The target was a MoaD family protein from Eubacteriales.

Target sequence: MAIYVKFMSYLSNITGTSEYHIKNPCKTMEDVMEHLMDQFPDLREELFDEFGDIGYIYQIILNGRRILWPGEKEISVLPGDEILFLAFLGGG

Starting minibinder sequence: SKEKEKAINEFIGEFLKEYKKIANTYLDKILEEAKSTDEIIEGVKFLLEKLKTLAKRYLALAKKKGIDLDITEEDIDKIFDALIKN

In silico complex, binder last:
């Protein structure tokens, strides 16, 4: 069973898909993010500010719960989890 | 001029402060009530419509105050439609 990732709105234009299934072993949100950044390199440049923090217009939702990045990067993930990336204001 | 640039930056700062307040407040409510990821997505689309209205109100206010943002309502529509569409 996979970890299900959804990209809302224009983030799906950057990734080329609105849904992505991670079949690689991931134990934490950090593992997930590393996989996604490797798979979608343009996403790294879009999501993070110059300090490595997620841009204030983006939200990461794990199973309906907001995830603080990088503060909660070690939260455990399990197969079947759903992760949603939201954007409230488009980037340049 | 530096005075015009400062006025623009302060106006944008006020907009972003209100924008973030509304976005975070309503997202919290969406997450509290939604029973599925699809419900979260639909709620966020509705929230983005409200934020578009806010942006247009701030654009109208900027025009009234003589603050030139070099932004049109068409620009706002395009930005938010891209955020909402899908």

All structures and outcomes here were computed, so statements about binding describe the predicted quality of an interface and have not been tested by experiment.

Design 1 made the mutation L16E in the binder's first helix, where the leucine had no consistent contact with the target. The change was predicted to be harmless, with no gain either. The glutamate only grazed the target's G91 and G92, while binder F80 came against target L89. Position 16 probably lay at the margin of the interface, where a charge could stay exposed to water. The starting sequence remained the working design.

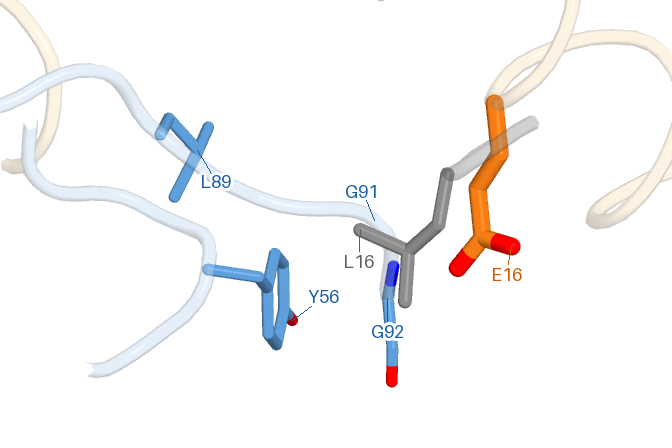
Binder mutation L16E near target Y56, L89, G91 and G92, with the old side chain gray, the new one orange and target residues blue. Each close-up shows one of several predicted models, with close polar atoms joined by dashes; some don't hold up in repeat predictions, and the text doesn't count them.

Design 2 tried K45R in helix 2, replacing a lysine that lay against the target's M8. Predicted affinity was essentially unchanged, and the mutation was not kept. Arginine made only a glancing contact with M8, which suggested that close packing by this long, charged side chain mattered little.

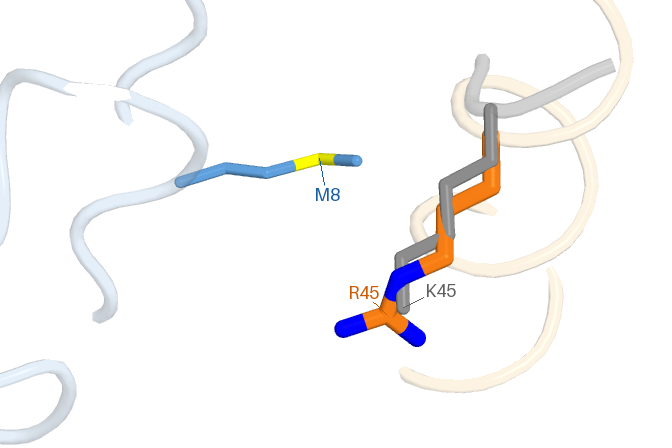
Binder mutation K45R beside target M8.

Design 3 combined L48D, L51F and I84Q. In helix 2, L48 rested on the target's F88 and L51 had no regular target partner; I84, in helix 3, just brushed target S9. This design was inferior by the score and was dropped. D48 hardly reached F88, F51 found no partner, Q84 still only brushed S9, and binder N24 lost its backbone hydrogen bond with target R66. Putting a short, charged side chain beside an aromatic ring was a plausible cost, though it was not tested alone.

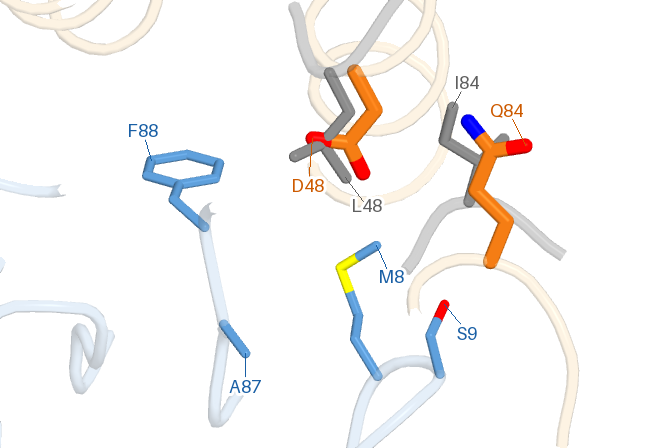
Binder mutations L48D and I84Q with target M8, S9, A87 and F88.

Design 4 brought together L16F, D28R and L51F. Neither leucine made a lasting target contact, whereas D28, in helix 1, formed a salt bridge with the target's R66. Predicted affinity was far lower, and the set was discarded. The binder could not be placed reliably on the target, leaving no new contacts to read. D28R would have turned an attraction to R66 into a repulsion, but the added phenylalanines might also have contributed.

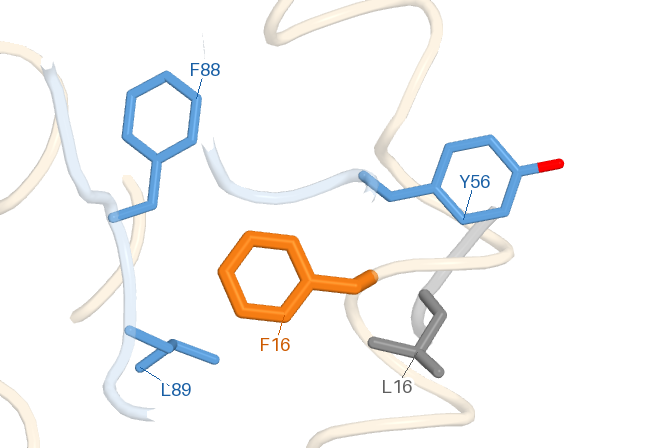
Binder mutation L16F with target Y56, F88 and L89.

Design 5 carried T37S, K45R and I84K. T37, in helix 2, touched the target's K6 and L84 and hydrogen-bonded to its E82; K45 lay on target M8, and I84 skimmed target S9. Together the mutations were predicted to be harmless but no improvement, so the working design stood. S37 kept the K6 contact and the E82 bond while losing L84, R45 grazed M8, and K84 had no persistent contact. The hydroxyl at position 37 may have mattered more than threonine's methyl group.

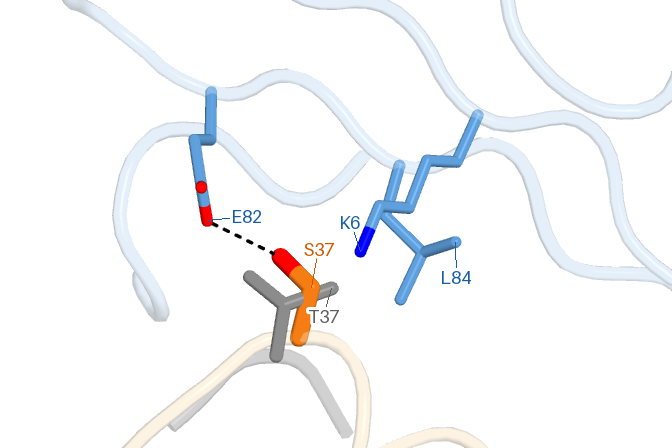
Binder mutation T37S with target K6, E82 and L84.

Design 6 introduced F11H, A23I and T25I, all in helix 1. Of the original residues only A23 met the target, at F88. The result was superior by the score and became the working design. I23 also sat against F88, while H11 and I25 stayed clear of the target. A larger branched side chain could cover more of the ring than alanine, although effects of the other mutations on the binder's own fold could not be excluded.

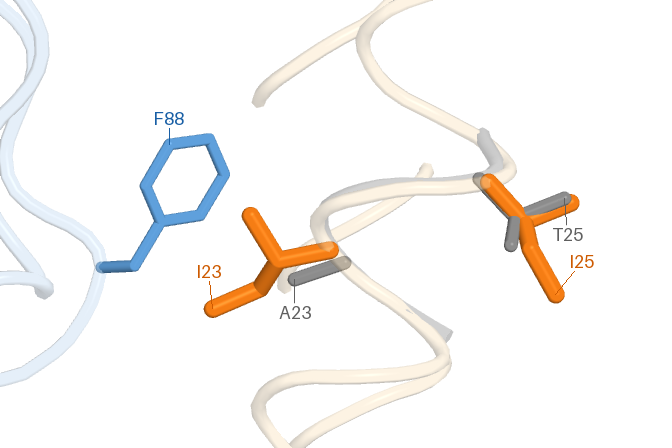
Binder mutations A23I and T25I with target F88.

Design 7 tested K20W, I41M and N86L. K20, in helix 1, lay against the target's Y56 and shared a backbone hydrogen bond with it; I41, in helix 2, touched target L84; and the terminal N86 lightly met target S9. The combination was predicted to be harmful and was not adopted. W20 spread over target Y56, I57 and F88, M41 retained L84, and L86 reached target M8. Binder I12 and L16 gained target L89, and binder G13 made a backbone hydrogen bond with Y56. However, binder Y19 lost its contacts with F88 and L89, including a hydrogen bond to the F88 backbone. The bulky tryptophan may have shifted helix 1, trading a well-placed tyrosine for less useful contacts.

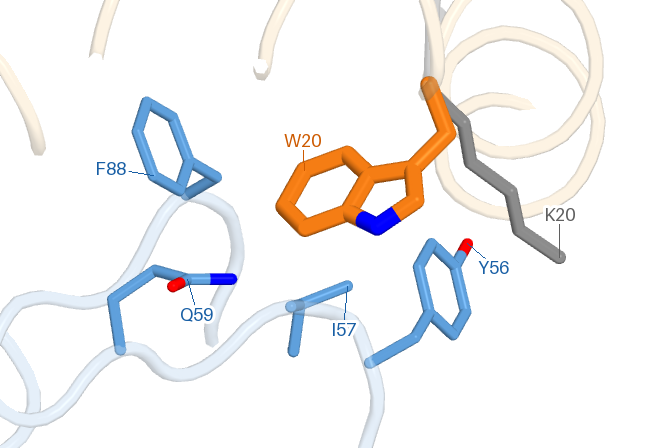
Binder mutation K20W with target Y56, I57, Q59 and F88.

Design 8 made the mutations Y19E, L31Q and I41V. Y19 lay across the target's F88 and L89 and hydrogen-bonded to the F88 backbone, L31 at the end of helix 1 met target I61, and I41 met target L84. By the score this design was far inferior, and it was set aside. No trustworthy bound arrangement emerged. Each mutation made a hydrophobic contact residue more polar or smaller, so the loss could have been cumulative.

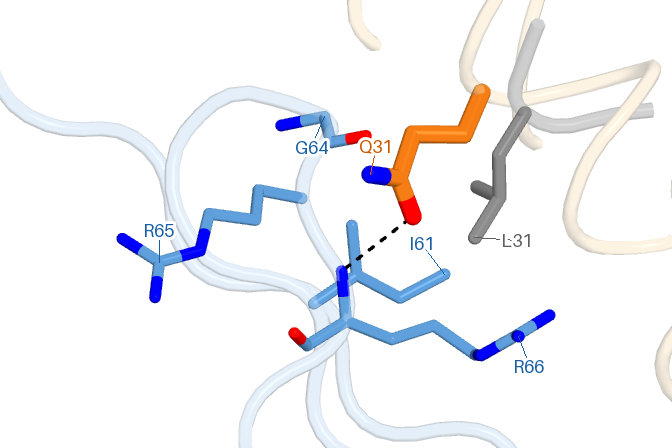
Binder mutation L31Q with target I61, G64, R65 and R66.

Design 9 changed only A82, a helix 3 residue in faint contact with the target's S9 and Y10, through A82L. The mutation was predicted to be neutral and was not retained. Leucine merely skimmed Y10, and binder L27 picked up target L86. The larger side chain apparently found no pocket to fill.

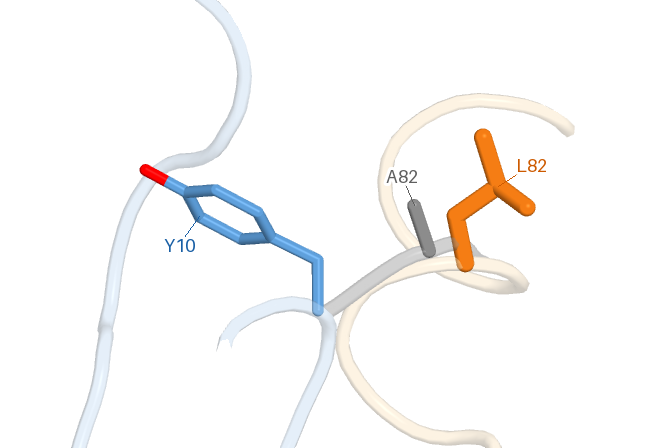
Binder mutation A82L beside target Y10.

Design 10 made the single mutation K20E, at the lysine that rested on the target's Y56 and shared a backbone hydrogen bond with it. Predicted affinity was higher, and this became the working design. E20 stayed against Y56 without the hydrogen bond, and binder I23 now reached Y56 as well. No salt bridge appeared to explain a preference for negative charge; the benefit may have come from helix 1 settling more favorably against the tyrosine.

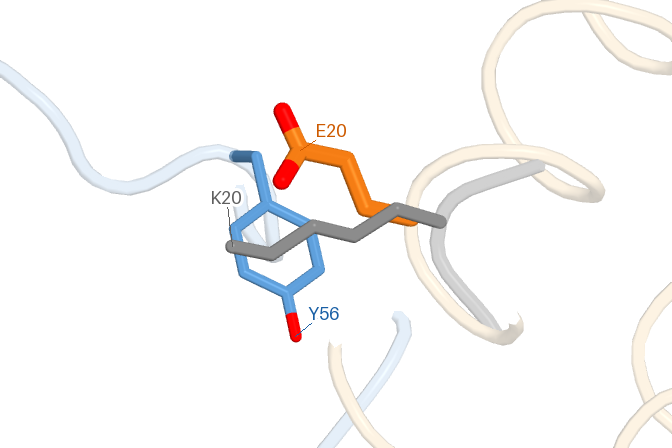
Binder mutation K20E beside target Y56.

Design 11 combined L16V, E20D and D38Q. L16 grazed the target's Y56 and L89, E20 lay on Y56, and D38, in helix 2, formed a salt bridge with target K6. These mutations were predicted to be very harmful, and none was kept. V16 and Q38 had no stable target contacts, D20 only brushed Y56 and target G90 to G92, and binder I23 lost Y56. Aspartate preserved the charge but was probably too short to lie along the ring, and the missing salt bridge may have added to the cost.

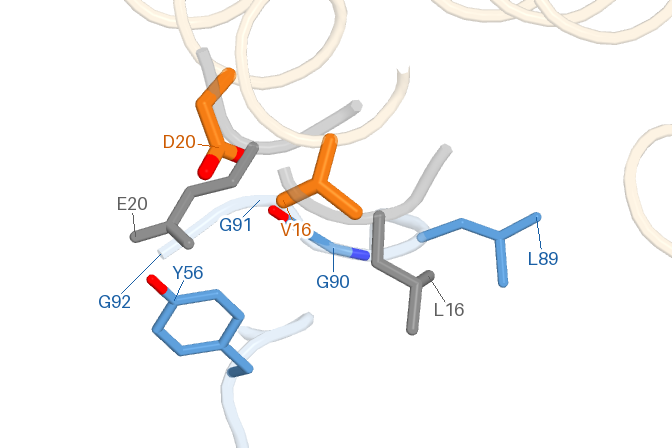
Binder mutations E20D and L16V with target Y56, L89, G90, G91 and G92.

Design 12 tried D38Q, L48F and L83F. D38 paired with the target's K6, and L48 touched target F88. L83, in helix 3, met target F88 and L89 and made a backbone hydrogen bond with target S9. Predicted affinity was lower, so the working design was unchanged. Q38 lost the salt bridge, while F48 kept F88. F83 contacted S9, Y10 and L89 but gave up F88 and the hydrogen bond, and binder I23 again left Y56. The rings may have crowded a region that suited leucine, though their effect could not be separated from that of D38Q.

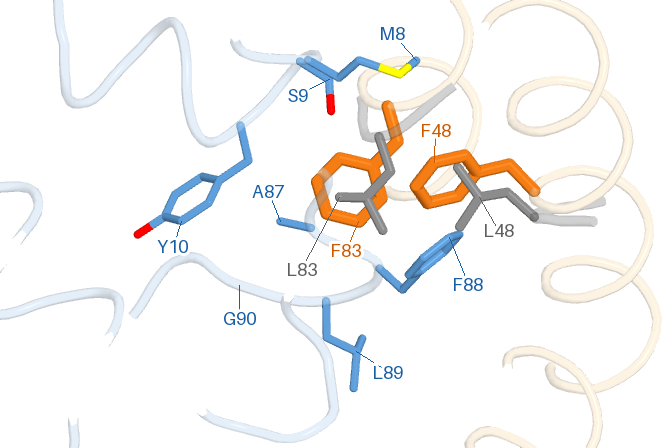
Binder mutations L83F and L48F with target M8, S9, Y10, A87, F88, L89 and G90.

Design 13 joined Y26E and E33K with A82L. Y26 and E33, both in helix 1, had no regular target contact, and A82 just reached the target's S9. The set was predicted to be helpful and was carried forward as the working design. E26 and K33 remained off the interface, L82 formed a backbone-to-backbone hydrogen bond with target Y10, and binder N24 gained a backbone hydrogen bond with target R66. Since A82L alone had been neutral in design 9, the gain may have depended on its companions or on the intervening K20E. The new bonds suggested a subtle repositioning of the binder.

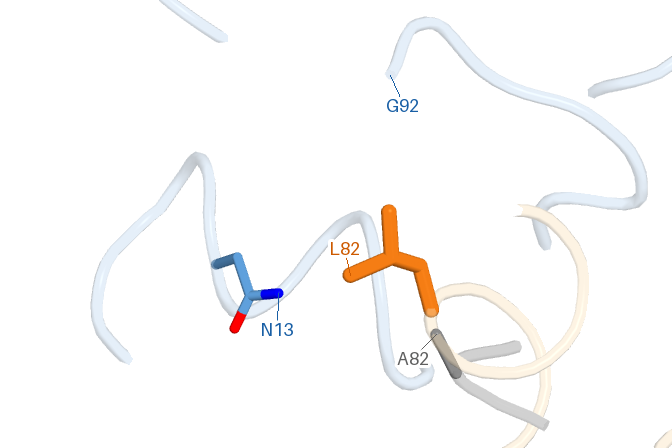
Binder mutation A82L with target N13 and G92.

Design 14 tested N24Q, D38Y and L48Y. N24, in helix 1, hydrogen-bonded to the target's R66, partly through backbone; D38 now only grazed target K6; and L48 lay on target F88. Predicted affinity fell sharply, and the design was rejected. Q24 still bonded to R66 but lost the backbone interaction, and Y38 had no partner. Y48 reached target S9, A87 and F88 and hydrogen-bonded to the A87 backbone, while binder I12 and L16 gained target L89. Yet binder Y19 lost its packing and hydrogen bond with F88, and I23 lost Y56. As in design 7, new contacts seemed to come at the expense of the fit of helix 1.

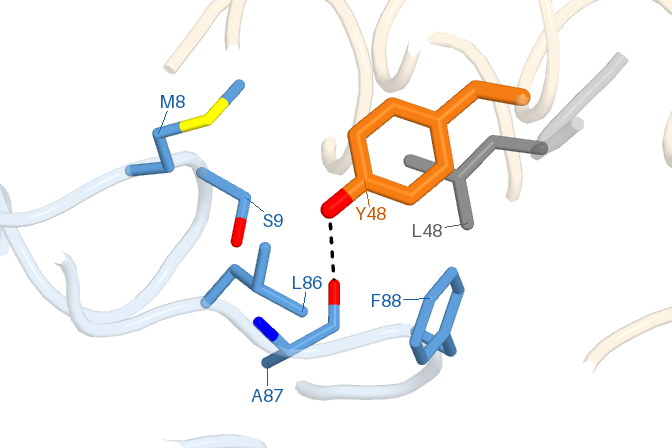
Binder mutation L48Y with target M8, S9, L86, A87 and F88.

Design 15 carried L16V, Y19F and L51Y. L16 and L51 lightly touched the target's Y56 and F88, respectively, while Y19 lay on target F88 and L89 and hydrogen-bonded to the F88 backbone. It was far inferior by the score and went no further. F19 retained only L89, and V16 and Y51 made no consistent contact. Binder T37 gained target L84, but I23 lost Y56. Removing the tyrosine hydroxyl was a likely cause, although L16V had also been present in design 11, another large predicted loss.

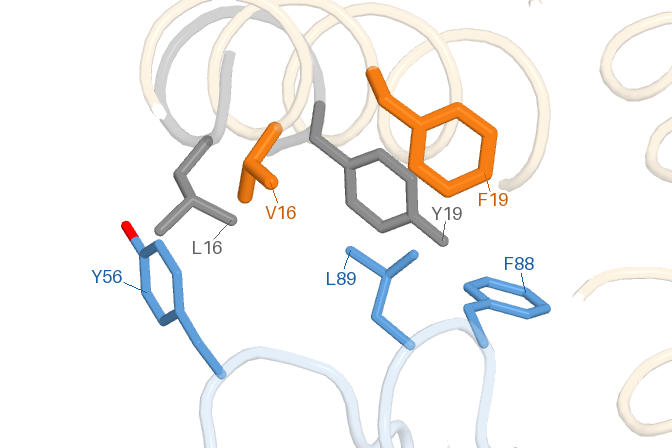
Binder mutations Y19F and L16V with target Y56, F88 and L89.

Design 16 made the mutations L16M, D28E and I84R. L16 skimmed the target's Y56, D28 formed its salt bridge with target R66, and I84 had a backbone hydrogen bond with target S9. The changes were predicted to be harmful and were not taken up. M16 grazed Y56 and target L89, while E28 and R84 kept only faint contact with R66 and S9. Binder L82 lost its bond with target Y10, and L83 lost target A87. The longer acid apparently missed the salt bridge geometry, and the end of helix 3 seemed to loosen.

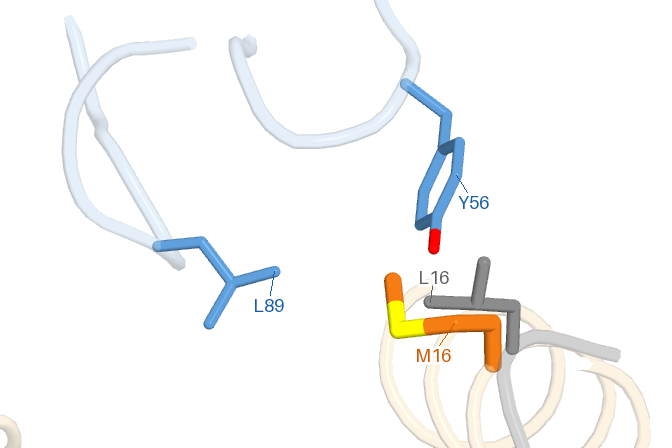
Binder mutation L16M with target Y56 and L89.

Design 13 was therefore the best overall, with a confidently modelled interface and far higher predicted affinity than the start. It carried F11H, K20E, A23I, T25I, Y26E, E33K and A82L.

Final sequence: SKEKEKAINEHIGEFLKEYEKIINIELDKILEKAKSTDEIIEGVKFLLEKLKTLAKRYLALAKKKGIDLDITEEDIDKIFDLLIKN

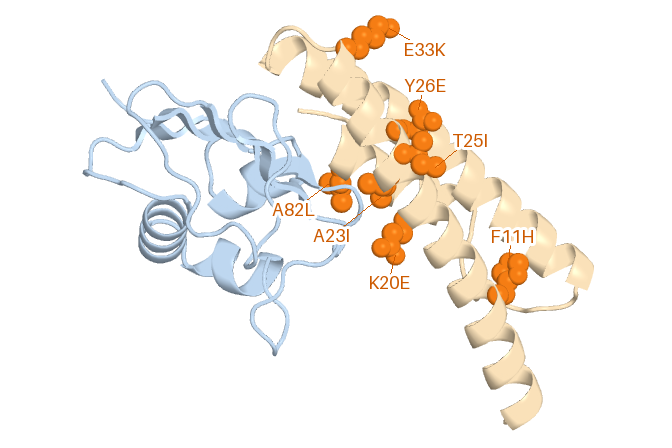
The final complex, with the target pale blue, the binder pale orange and side chains that differ from the start shown as orange spheres.

The predictions favored a binder that surrounded the target's F88 with aliphatic side chains, supplied by I23, L27, V44, L47, L48 and L83. Tyrosine at binder position 19 added both a ring against target F88 and L89 and a hydrogen bond to the F88 backbone. Target Y56 was best served by glutamate at position 20, the only mutation predicted to help on its own, together with I23. Binder L31, I40, I41 and V44 extended the hydrophobic face over target I61, L84, M8 and L86.

Around that face, the favored polar partners were short: binder N24 and D28 for target R66, and a hydroxyl at position 37 for target E82. Binder residues 82 to 85 met target S9 and Y10 through backbone hydrogen bonds, and position 45 accepted either lysine or arginine.

The predictions argued against replacing Y19, shortening E20, lengthening N24 or D28, reversing the charge at 28, making the hydrophobic face polar, or adding aromatic bulk at 20, 48 or 83. These warnings came from combined mutations, so individual blame remained uncertain. Extra contacts did not pay in the designs where Y19 lost its hold on the target's F88.